Our target is dynactin subunit 6 from a Dothideomycetes fungus, possibly just one domain of it, and our binder is a small designed protein.

Target sequence: MSHPDRARPEPNRRSSTAPKRTSMLPKPSSVFLDSSVLIAQHAQLTGTQPITIGPNTVLHPHCKLSSALAPVVLGEGCVVFERAKVGVGMGAELDAGSRRSSVAPTRITANVRESMRSEGTFLGKNVVVESNAIVEAAEVGEGTVIEVSAVVGRGSIIGKYCTISSSSYLPPNTRLPDYTVVFSGSQQRVDRTLQLHPEILDAKMTVHAKQLDMFKKLIPNNIAKWAA

Starting binder sequence: SEIAELLRRILSGDGDSEAIRRLMELIQNRESFIELLELVEESPGDIDRYYERVIGSKNKDLIFFAVFLKSMRRLQEFFRLYSGYYFRR

Computed backbone of the complex, before any changes:
């Protein structure tokens, strides 16, 4: 088998609950990318439910977005670093054993607009997901940073401008108000400094914009693989 | 180098908004950006002291640069993991 150039596999209906074909993954037919998105080599988009990625968002190499169990939406200007994983199901031990496909991703109903946040993963504007972090949250508010190897459990609703410190673990259905800092695993406090000093927050957002520009200069863009 | 001199001046309190503006202009290419990353790695405590000193001030340019430098420290982890891919010379 020399070259599998017919890389657009059929949107195959699995005739059983049998294992997926992963070596020649079909692109999700529901990937909606703004033309300004940067997708690095080896970033992975998987799953059959919608994946929507807003303008100027940067996906670093080896990150993974999965819509296998629920939709994934990234707002404008997000950054997903290396080996970060976003989407419902990403926290399960993917290598804990053979995956038996016992859960059907058919929970999206006609009344989806009211329940999408609770049944998907939605990242607001300028959210940063650092290396090895796992985000299964229902919603992550604008400007929040999920630091290295932090885990945000399914159904969580995270406010704006929060910091989930490195290696923190937030269990499912955690709710954090805006401006919350999570530290020491799961301890938390509202950081009143950002509330009292809007100039610091403005600086953080300005720096974020500058870093997006720098990533676009440094990282080769492989978006054509996903847009074709 | 000019980047190293500008950074030293800014961190020591001798730099001003013009020094910051000049430095931000200089790092608009890959080689200069990598040079700054290496300098940030060599100055682990100086960045924290700079941040603490300026965060209480009302100078937006100094605050911007302090936040920028702290954000760049996170890029050191990225550079370490992927330097062969992104920062080849």
């Amino acid at each position: 088998m020399s070259h599998p150039d017919r890389a657009r596999p059929e949107p195959n209906r699995r005739s059983s609950t049998a294992p997926k074909r992963t070596s020649m993954l079909p692109k999700p037919s529901s990937v909606f990318l703004d033309s300004s998105v940067l997708i690095a080599q080896h970033a992975q988009l998987t799953g059959t439910q919608p994946i929507t990625i807003g303008p100027n968002t940067v996906l670093h190499p080896h990150c993974k977005l999965s819509s296998a169990l629920a939709p994934v939406v990234l707002g404008e200007g997000c950054v997903v670093f290396e080996r970060a994983k976003v989407g419902v199901g990403m926290g399960a031990e993917l290598d804990a054993g053979s995956r038996r496909s016992s859960v059907a991703p058919t929970r999206i109903t006609a009344n989806v607009r009211e329940s999408m946040r609770s049944e998907g993963t939605f990242l607001g504007k300028n959210v940063v997901v650092e290396s090895n972090a796992i985000v299964e949250a229902a919603e992550v508010g604008e400007g929040t940073v999920i630091e290295v190897s932090a885990v945000v459990g399914r159904g969580s609703i995270i406010g704006k401008y929060c910091t989930i410190s490195s290696s923190s673990y937030l269990p499912p259905n955690t709710r954090l108000p805006d401006y919350t800092v999570v530290f020491s695993g799961s301890q938390q406090r509202v950081d009143r400094t950002l509330q009292l000093h809007p100039e610091i927050l403005d600086a953080k957002m300005t720096v974020h914009a500058k870093q997006l520009d720098m990533f676009k200069k440094l990282i080769p863009n492989n978006i054509a693989k996903w847009a074709a | 180098s000019e980047i190293a001199e500008l950074l030293r001046r800014i961190l020591s309190g001798d730099g001003d908004s013009e020094a910051i503006r000049r430095l931000m202009e200089l790092i608009q290419n890959r080689e200069s950006f990598i040079e700054l990353l290496e300098l940030v790695e060599e100055s682990p405590g100086d960045i924290d002291r700079y941040y603490e000193r300026v965060i209480g001030s009302k100078n937006k340019d100094l605050i911007f640069f302090a936040v920028f430098l702290k954000s760049m420290r996170r890029l050191q982890e990225f550079f370490r993991l992927y330097s062969g891919y992104y920062f080849r010379r």

Every structure and every outcome you hear about today is a model's computed opinion of the interface; nothing here has been measured at the bench.

In the first round, under p.Ile63Tyr, the predicted affinity of this binder moves downward, so the starting design stays as the reference. Residue 63 is on the binder's helix 5, where the isoleucine packs on the target's Ile200. The tyrosine still touches Ile200 and adds Asp191, Thr193 and Leu194, with a hydrogen bond to Asp191. But the whole pose shifts. The binder's Glu52, Gly56 and Ser57 pick up new target contacts, while Gln28 loses its hydrogen bond to the target's Lys217 and Phe33 lets go of Met214 and Leu218. A likely reading is that the larger, polar-tipped side chain doesn't fit the old arrangement, and the local gains don't repay what is lost elsewhere.

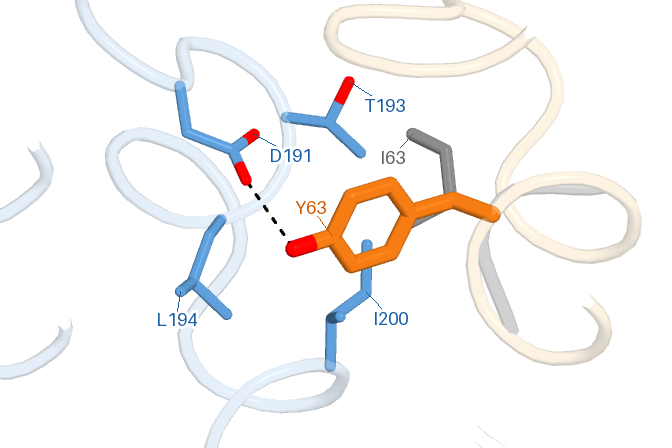
The replacement p.Ile63Tyr, with the old binder laid onto the new pose, old side chain gray, new one orange, and target residues Asp191, Thr193, Leu194 and Ile200 blue. Dashes in these pictures mark polar contacts in a single prediction; the discussion ignores those that don't recur across predictions.

Next, p.Phe78Arg, further along helix 5. With this replacement the binder is predicted to hold the target far more tightly, and it becomes the reference. The phenylalanine packs on the target's His60, Phe81 and Glu82. The arginine keeps Phe81, gives up the other two, and reaches Glu130. Elsewhere, the binder's Met24 now packs on Lys210 and Met72 on Gln211, while Tyr85 loses Gln41 and Tyr86 loses Pro220. The probable reason is charge: this patch of the target carries acidic side chains, and a positive residue suits it better than a greasy ring.

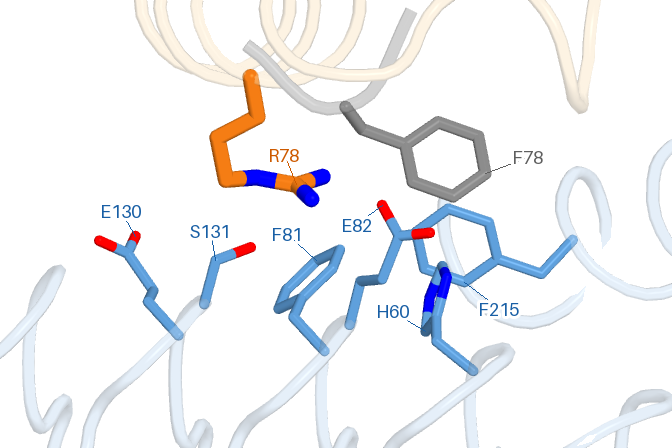
The replacement p.Phe78Arg, with target residues His60, Phe81, Glu82, Glu130, Ser131 and Phe215.

Staying on helix 5, the p.Phe68Met mutation severely compromises the predicted affinity for the target, so the arginine-78 design remains the reference. Phe68 packs on the target's Val207 and Met214. With methionine there, the model no longer settles on a trustworthy placement of the binder, so we can't compare contacts one by one. Methionine is also hydrophobic, so greasiness alone evidently isn't enough. Perhaps the aromatic ring matters here, filling the space between those two target residues in a way a flexible chain does not.

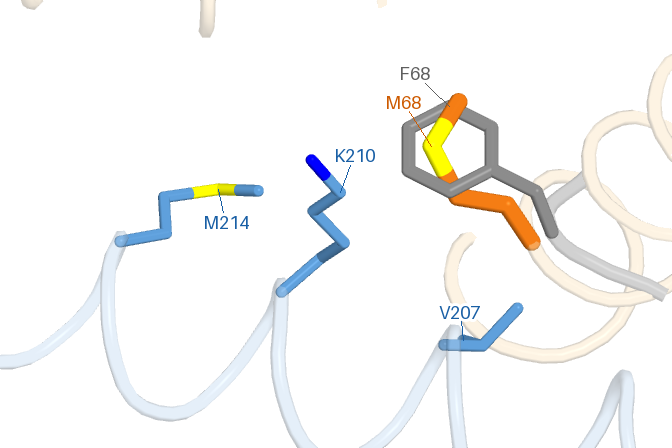
The replacement p.Phe68Met, with target residues Val207, Lys210 and Met214.

Now p.Arg74Ala, evaluated for its effect on binding to the target: the predicted call is unfavorable, and the reference is unchanged. Arg74, in the middle of helix 5, forms salt bridges with the target's Glu130 and Glu147 and also packs on Glu147. Alanine has no charge and very little reach, and it makes no lasting contact with the target. The binder's Ile27 also loses its packing on Met214. The simplest inference is that two acidic target residues are left without their positive partner.

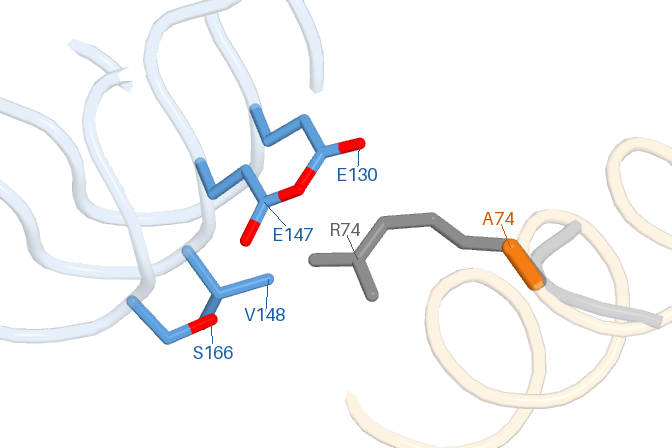
The replacement p.Arg74Ala, with target residues Glu130, Glu147, Val148 and Ser166.

We move to the loop at the binder's tail end. Under p.Tyr86Phe, the predicted affinity of this binder hardly moves, and the reference stays put. The tyrosine makes only fleeting contact with the target's His60, Pro61 and Leu218. The phenylalanine, which differs by just one hydroxyl, packs on Phe215, Leu218 and Ile219, and the neighboring Tyr85 gains Ile219. That looks like a richer greasy contact, yet the prediction gives it no credit. The contacts alone don't tell us why.

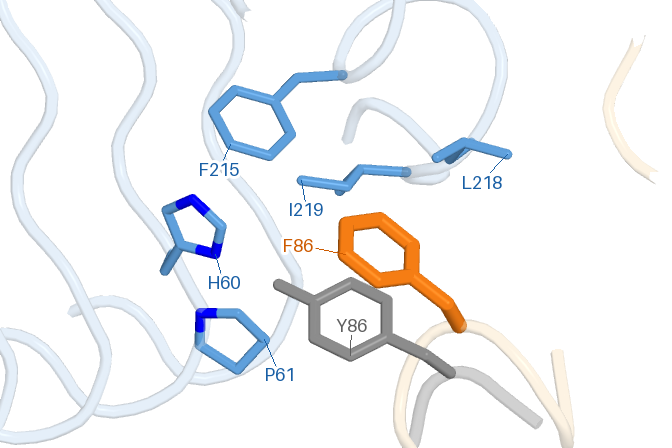
The replacement p.Tyr86Phe, with target residues His60, Pro61, Phe215, Leu218 and Ile219.

On to p.Ile55Leu, on helix 4. With this replacement the binder is predicted to hold the target more loosely, so we keep the reference as it is. Ile55 packs on the target's Ile200, the same residue that Ile63 leans on in the starting design. Leucine has the same number of atoms and the same oily character, but its branch sits one carbon further out, and here it only grazes Ile200. The loss probably comes down to shape rather than polarity.

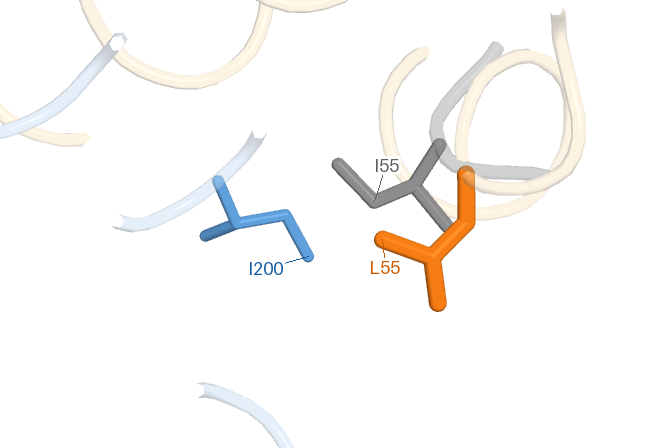
The replacement p.Ile55Leu, with target residue Ile200.

Round seven goes to helix 2. The p.Met24Lys mutation sharply compromises the predicted affinity for the target, and the reference doesn't change. Met24 packs on the target's Lys210. The new lysine makes no lasting contact at all, and the damage spreads: the binder's Ile27 and Phe68 both lose Met214, and Phe33 loses Leu218. Charge offers a natural explanation, since a positive side chain is being placed opposite another positive side chain.

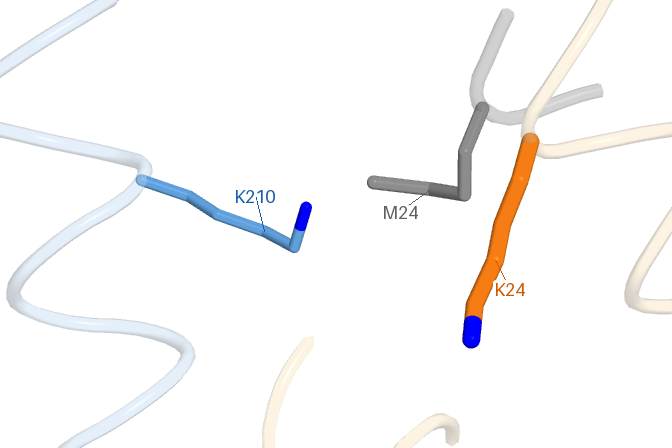
The replacement p.Met24Lys, with target residue Lys210.

Next comes p.Phe33Ile, on helix 3, evaluated for its effect on binding to the target. The predicted call is favorable, and this design becomes the new reference. The phenylalanine packs on the target's Met214 and Leu218. The smaller isoleucine keeps both and adds Lys217. There is a price, as the binder's Ile27 loses Met214 and Met72 loses Gln211. A plausible reading is that a compact, branched, greasy side chain fits this spot more snugly than a flat ring.

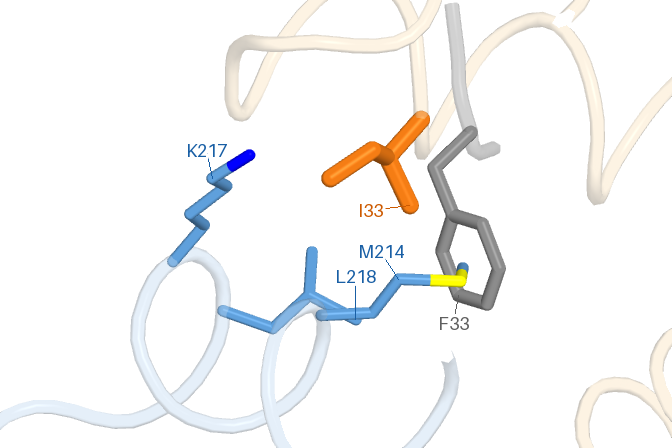
The replacement p.Phe33Ile, with target residues Met214, Lys217 and Leu218.

Back on helix 5, under p.Ser71Arg, the predicted affinity of this binder stays about where it was, and the reference holds. The serine makes a hydrogen bond to the target's Gln211. The arginine keeps a hydrogen bond to Gln211 and also packs on it and on Val207. Meanwhile, the binder's Tyr82 loses its packing on Glu82. So a longer side chain buys extra contact here, and perhaps the loss at Tyr82 offsets it.

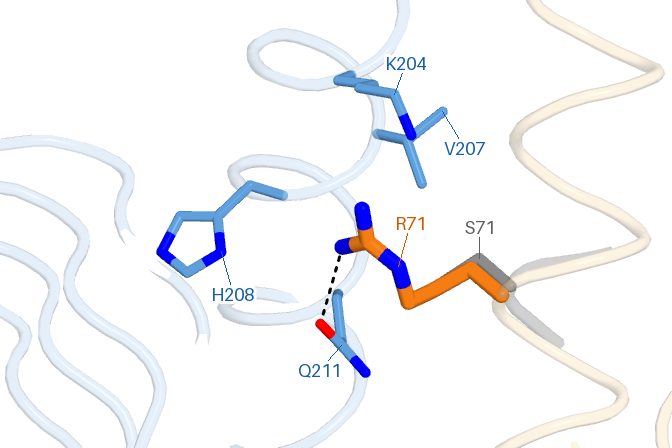
The replacement p.Ser71Arg, with target residues Lys204, Val207, His208 and Gln211.

Now p.Tyr85Ser, near the end of helix 5. With this replacement the binder is predicted to hold the target about as well as the reference, which therefore stays. The tyrosine packs on the target's Gln41 and Pro61 and makes a hydrogen bond to the backbone of Gln41. The much smaller serine lets go of Gln41, keeps Pro61, and finds a hydrogen bond to His62. Losing a large aromatic ring at so little predicted cost suggests that this edge of the interface is forgiving.

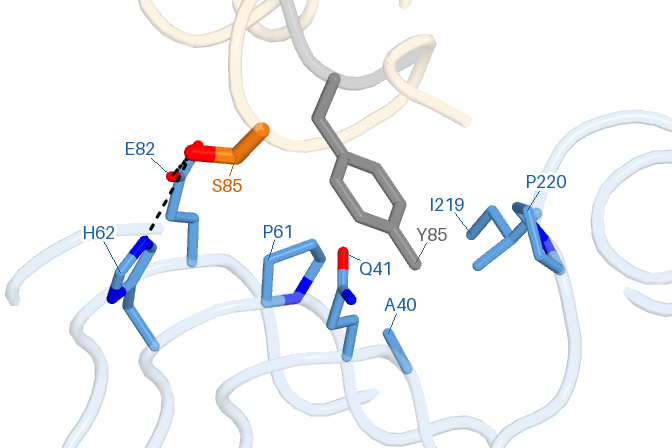
The replacement p.Tyr85Ser, with target residues Ala40, Gln41, Pro61, His62, Glu82, Ile219 and Pro220.

We return to position 33, where the reference now has isoleucine. The p.Ile33Gln mutation heavily compromises the predicted affinity for the target, and isoleucine stays. Glutamine still packs on the target's Met214 and Lys217, but Leu218 is gone. On paper that is one lost contact, and the predicted penalty is large. Polarity is the likely culprit: an amide set against greasy neighbors gives up water and gets little back.

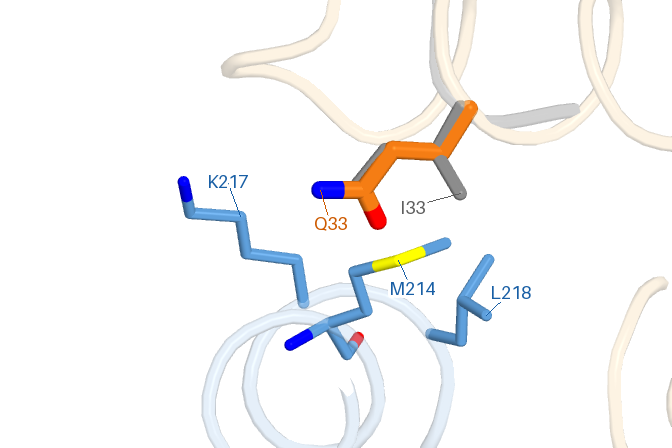
The replacement p.Ile33Gln, with target residues Met214, Lys217 and Leu218.

Same position, different side chain: p.Ile33Lys is evaluated for its effect on binding to the target, and the predicted call is strongly unfavorable. The reference keeps its isoleucine. This time the model finds no placement it trusts, so there are no new contacts to read. The inference is that a positive charge suits this place badly, with the target's hydrophobic Met214 and Leu218 on hand and its positive Lys217 beside them.

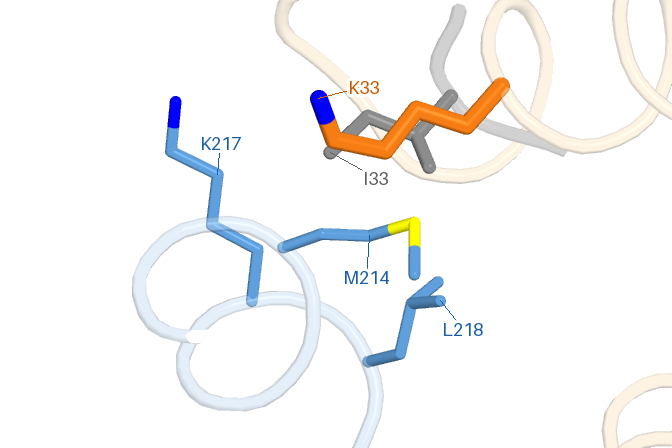
The replacement p.Ile33Lys, with target residues Met214, Lys217 and Leu218.

And back to position 74 on helix 5. Under p.Arg74Lys, the predicted affinity of this binder barely changes, and the reference keeps its arginine. In the current reference, Arg74 forms a salt bridge with the target's Glu130. Lysine bridges both Glu130 and Glu147. Put that beside the alanine result, and it seems to be the positive charge that counts here, more than the particular side chain carrying it.

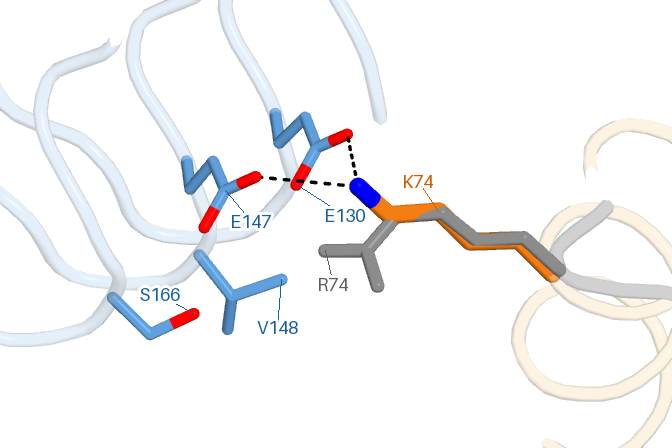
The replacement p.Arg74Lys, with target residues Glu130, Glu147, Val148 and Ser166.

We also revisit position 24 on helix 2. With p.Met24Tyr, the binder is predicted to hold the target far more loosely, and the methionine reference stands. Tyrosine packs on the target's Lys210 just as methionine does. Elsewhere, the binder's Phe64 gains Ala203 and Tyr86 gains Pro220, while Ile55 loses Ile200. That single lost contact hardly accounts for so large a drop. The bulk of the ring may be a problem, but the contacts don't settle it.

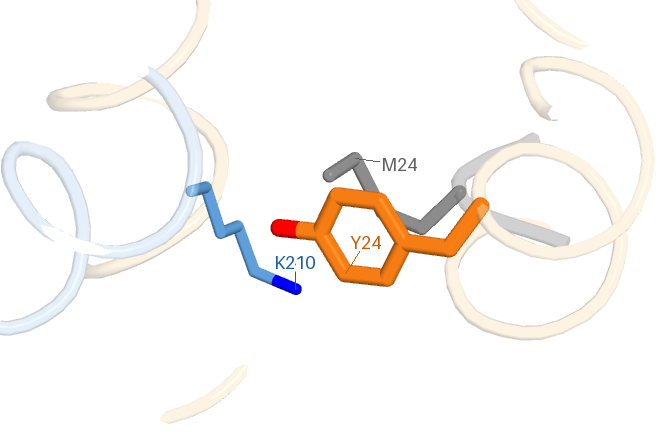
The replacement p.Met24Tyr, with target residue Lys210.

Then p.Phe87Pro, in the tail loop. This mutation boosts the predicted affinity for the target, and the design becomes the reference. Phe87 has no lasting contact with the target in the previous reference. The proline packs on the target's Pro220. Nearby, the binder's Met72 regains Gln211, Tyr82 reaches Ser131, and Tyr85 picks up Glu82. Proline is compact and rigid, which may help hold the tail against the target, though that remains an inference.

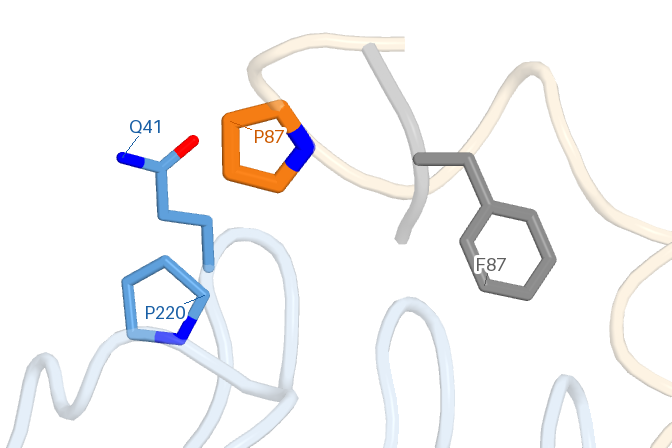
The replacement p.Phe87Pro, with the old binder laid onto the new pose and target residues Gln41 and Pro220.

That is the last round, and this reference is the best design overall. It carries p.Phe78Arg, p.Phe33Ile and p.Phe87Pro, and it is predicted to bind far better than the starting design.

Final binder sequence: SEIAELLRRILSGDGDSEAIRRLMELIQNRESIIELLELVEESPGDIDRYYERVIGSKNKDLIFFAVFLKSMRRLQERFRLYSGYYPRR

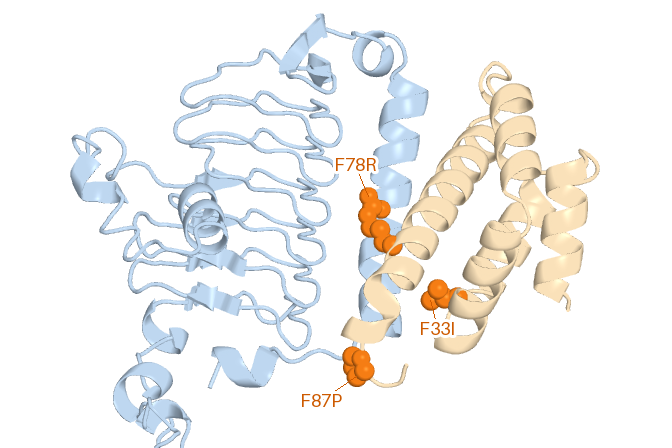
The whole final complex, target pale blue and binder pale orange, with the side chains that differ from the start shown as orange spheres.

So what does this target want from a binder? The predictions favor a greasy core flanked by positive charge. At position 33, facing the target's Met214 and Leu218, they favor isoleucine over phenylalanine, and they strongly disfavor glutamine and lysine. Position 68 wants its phenylalanine, since even methionine fails there. Positions 55 and 63, both against Ile200, favor isoleucine; leucine at 55 and tyrosine at 63 each do worse. Position 24, over Lys210, favors methionine, with lysine and tyrosine both costly.

Near the target's Glu130 and Glu147, the predictions favor a positive side chain. Arginine or lysine serves at 74, while alanine doesn't, and arginine beats phenylalanine at 78, where the final model shows a salt bridge to Glu130. In the tail, proline is favored at 87. Positions 71, 85 and 86 tolerate the changes tried, so they are reasonable places to adjust other properties.

What to avoid, then, is polarity or charge in the greasy core, a positive charge beside Lys210, and the assumption that one hydrophobic side chain can stand in for another. More contacts don't guarantee a better prediction, either: tyrosine at 63 and phenylalanine at 86 both add some, and neither improves the design.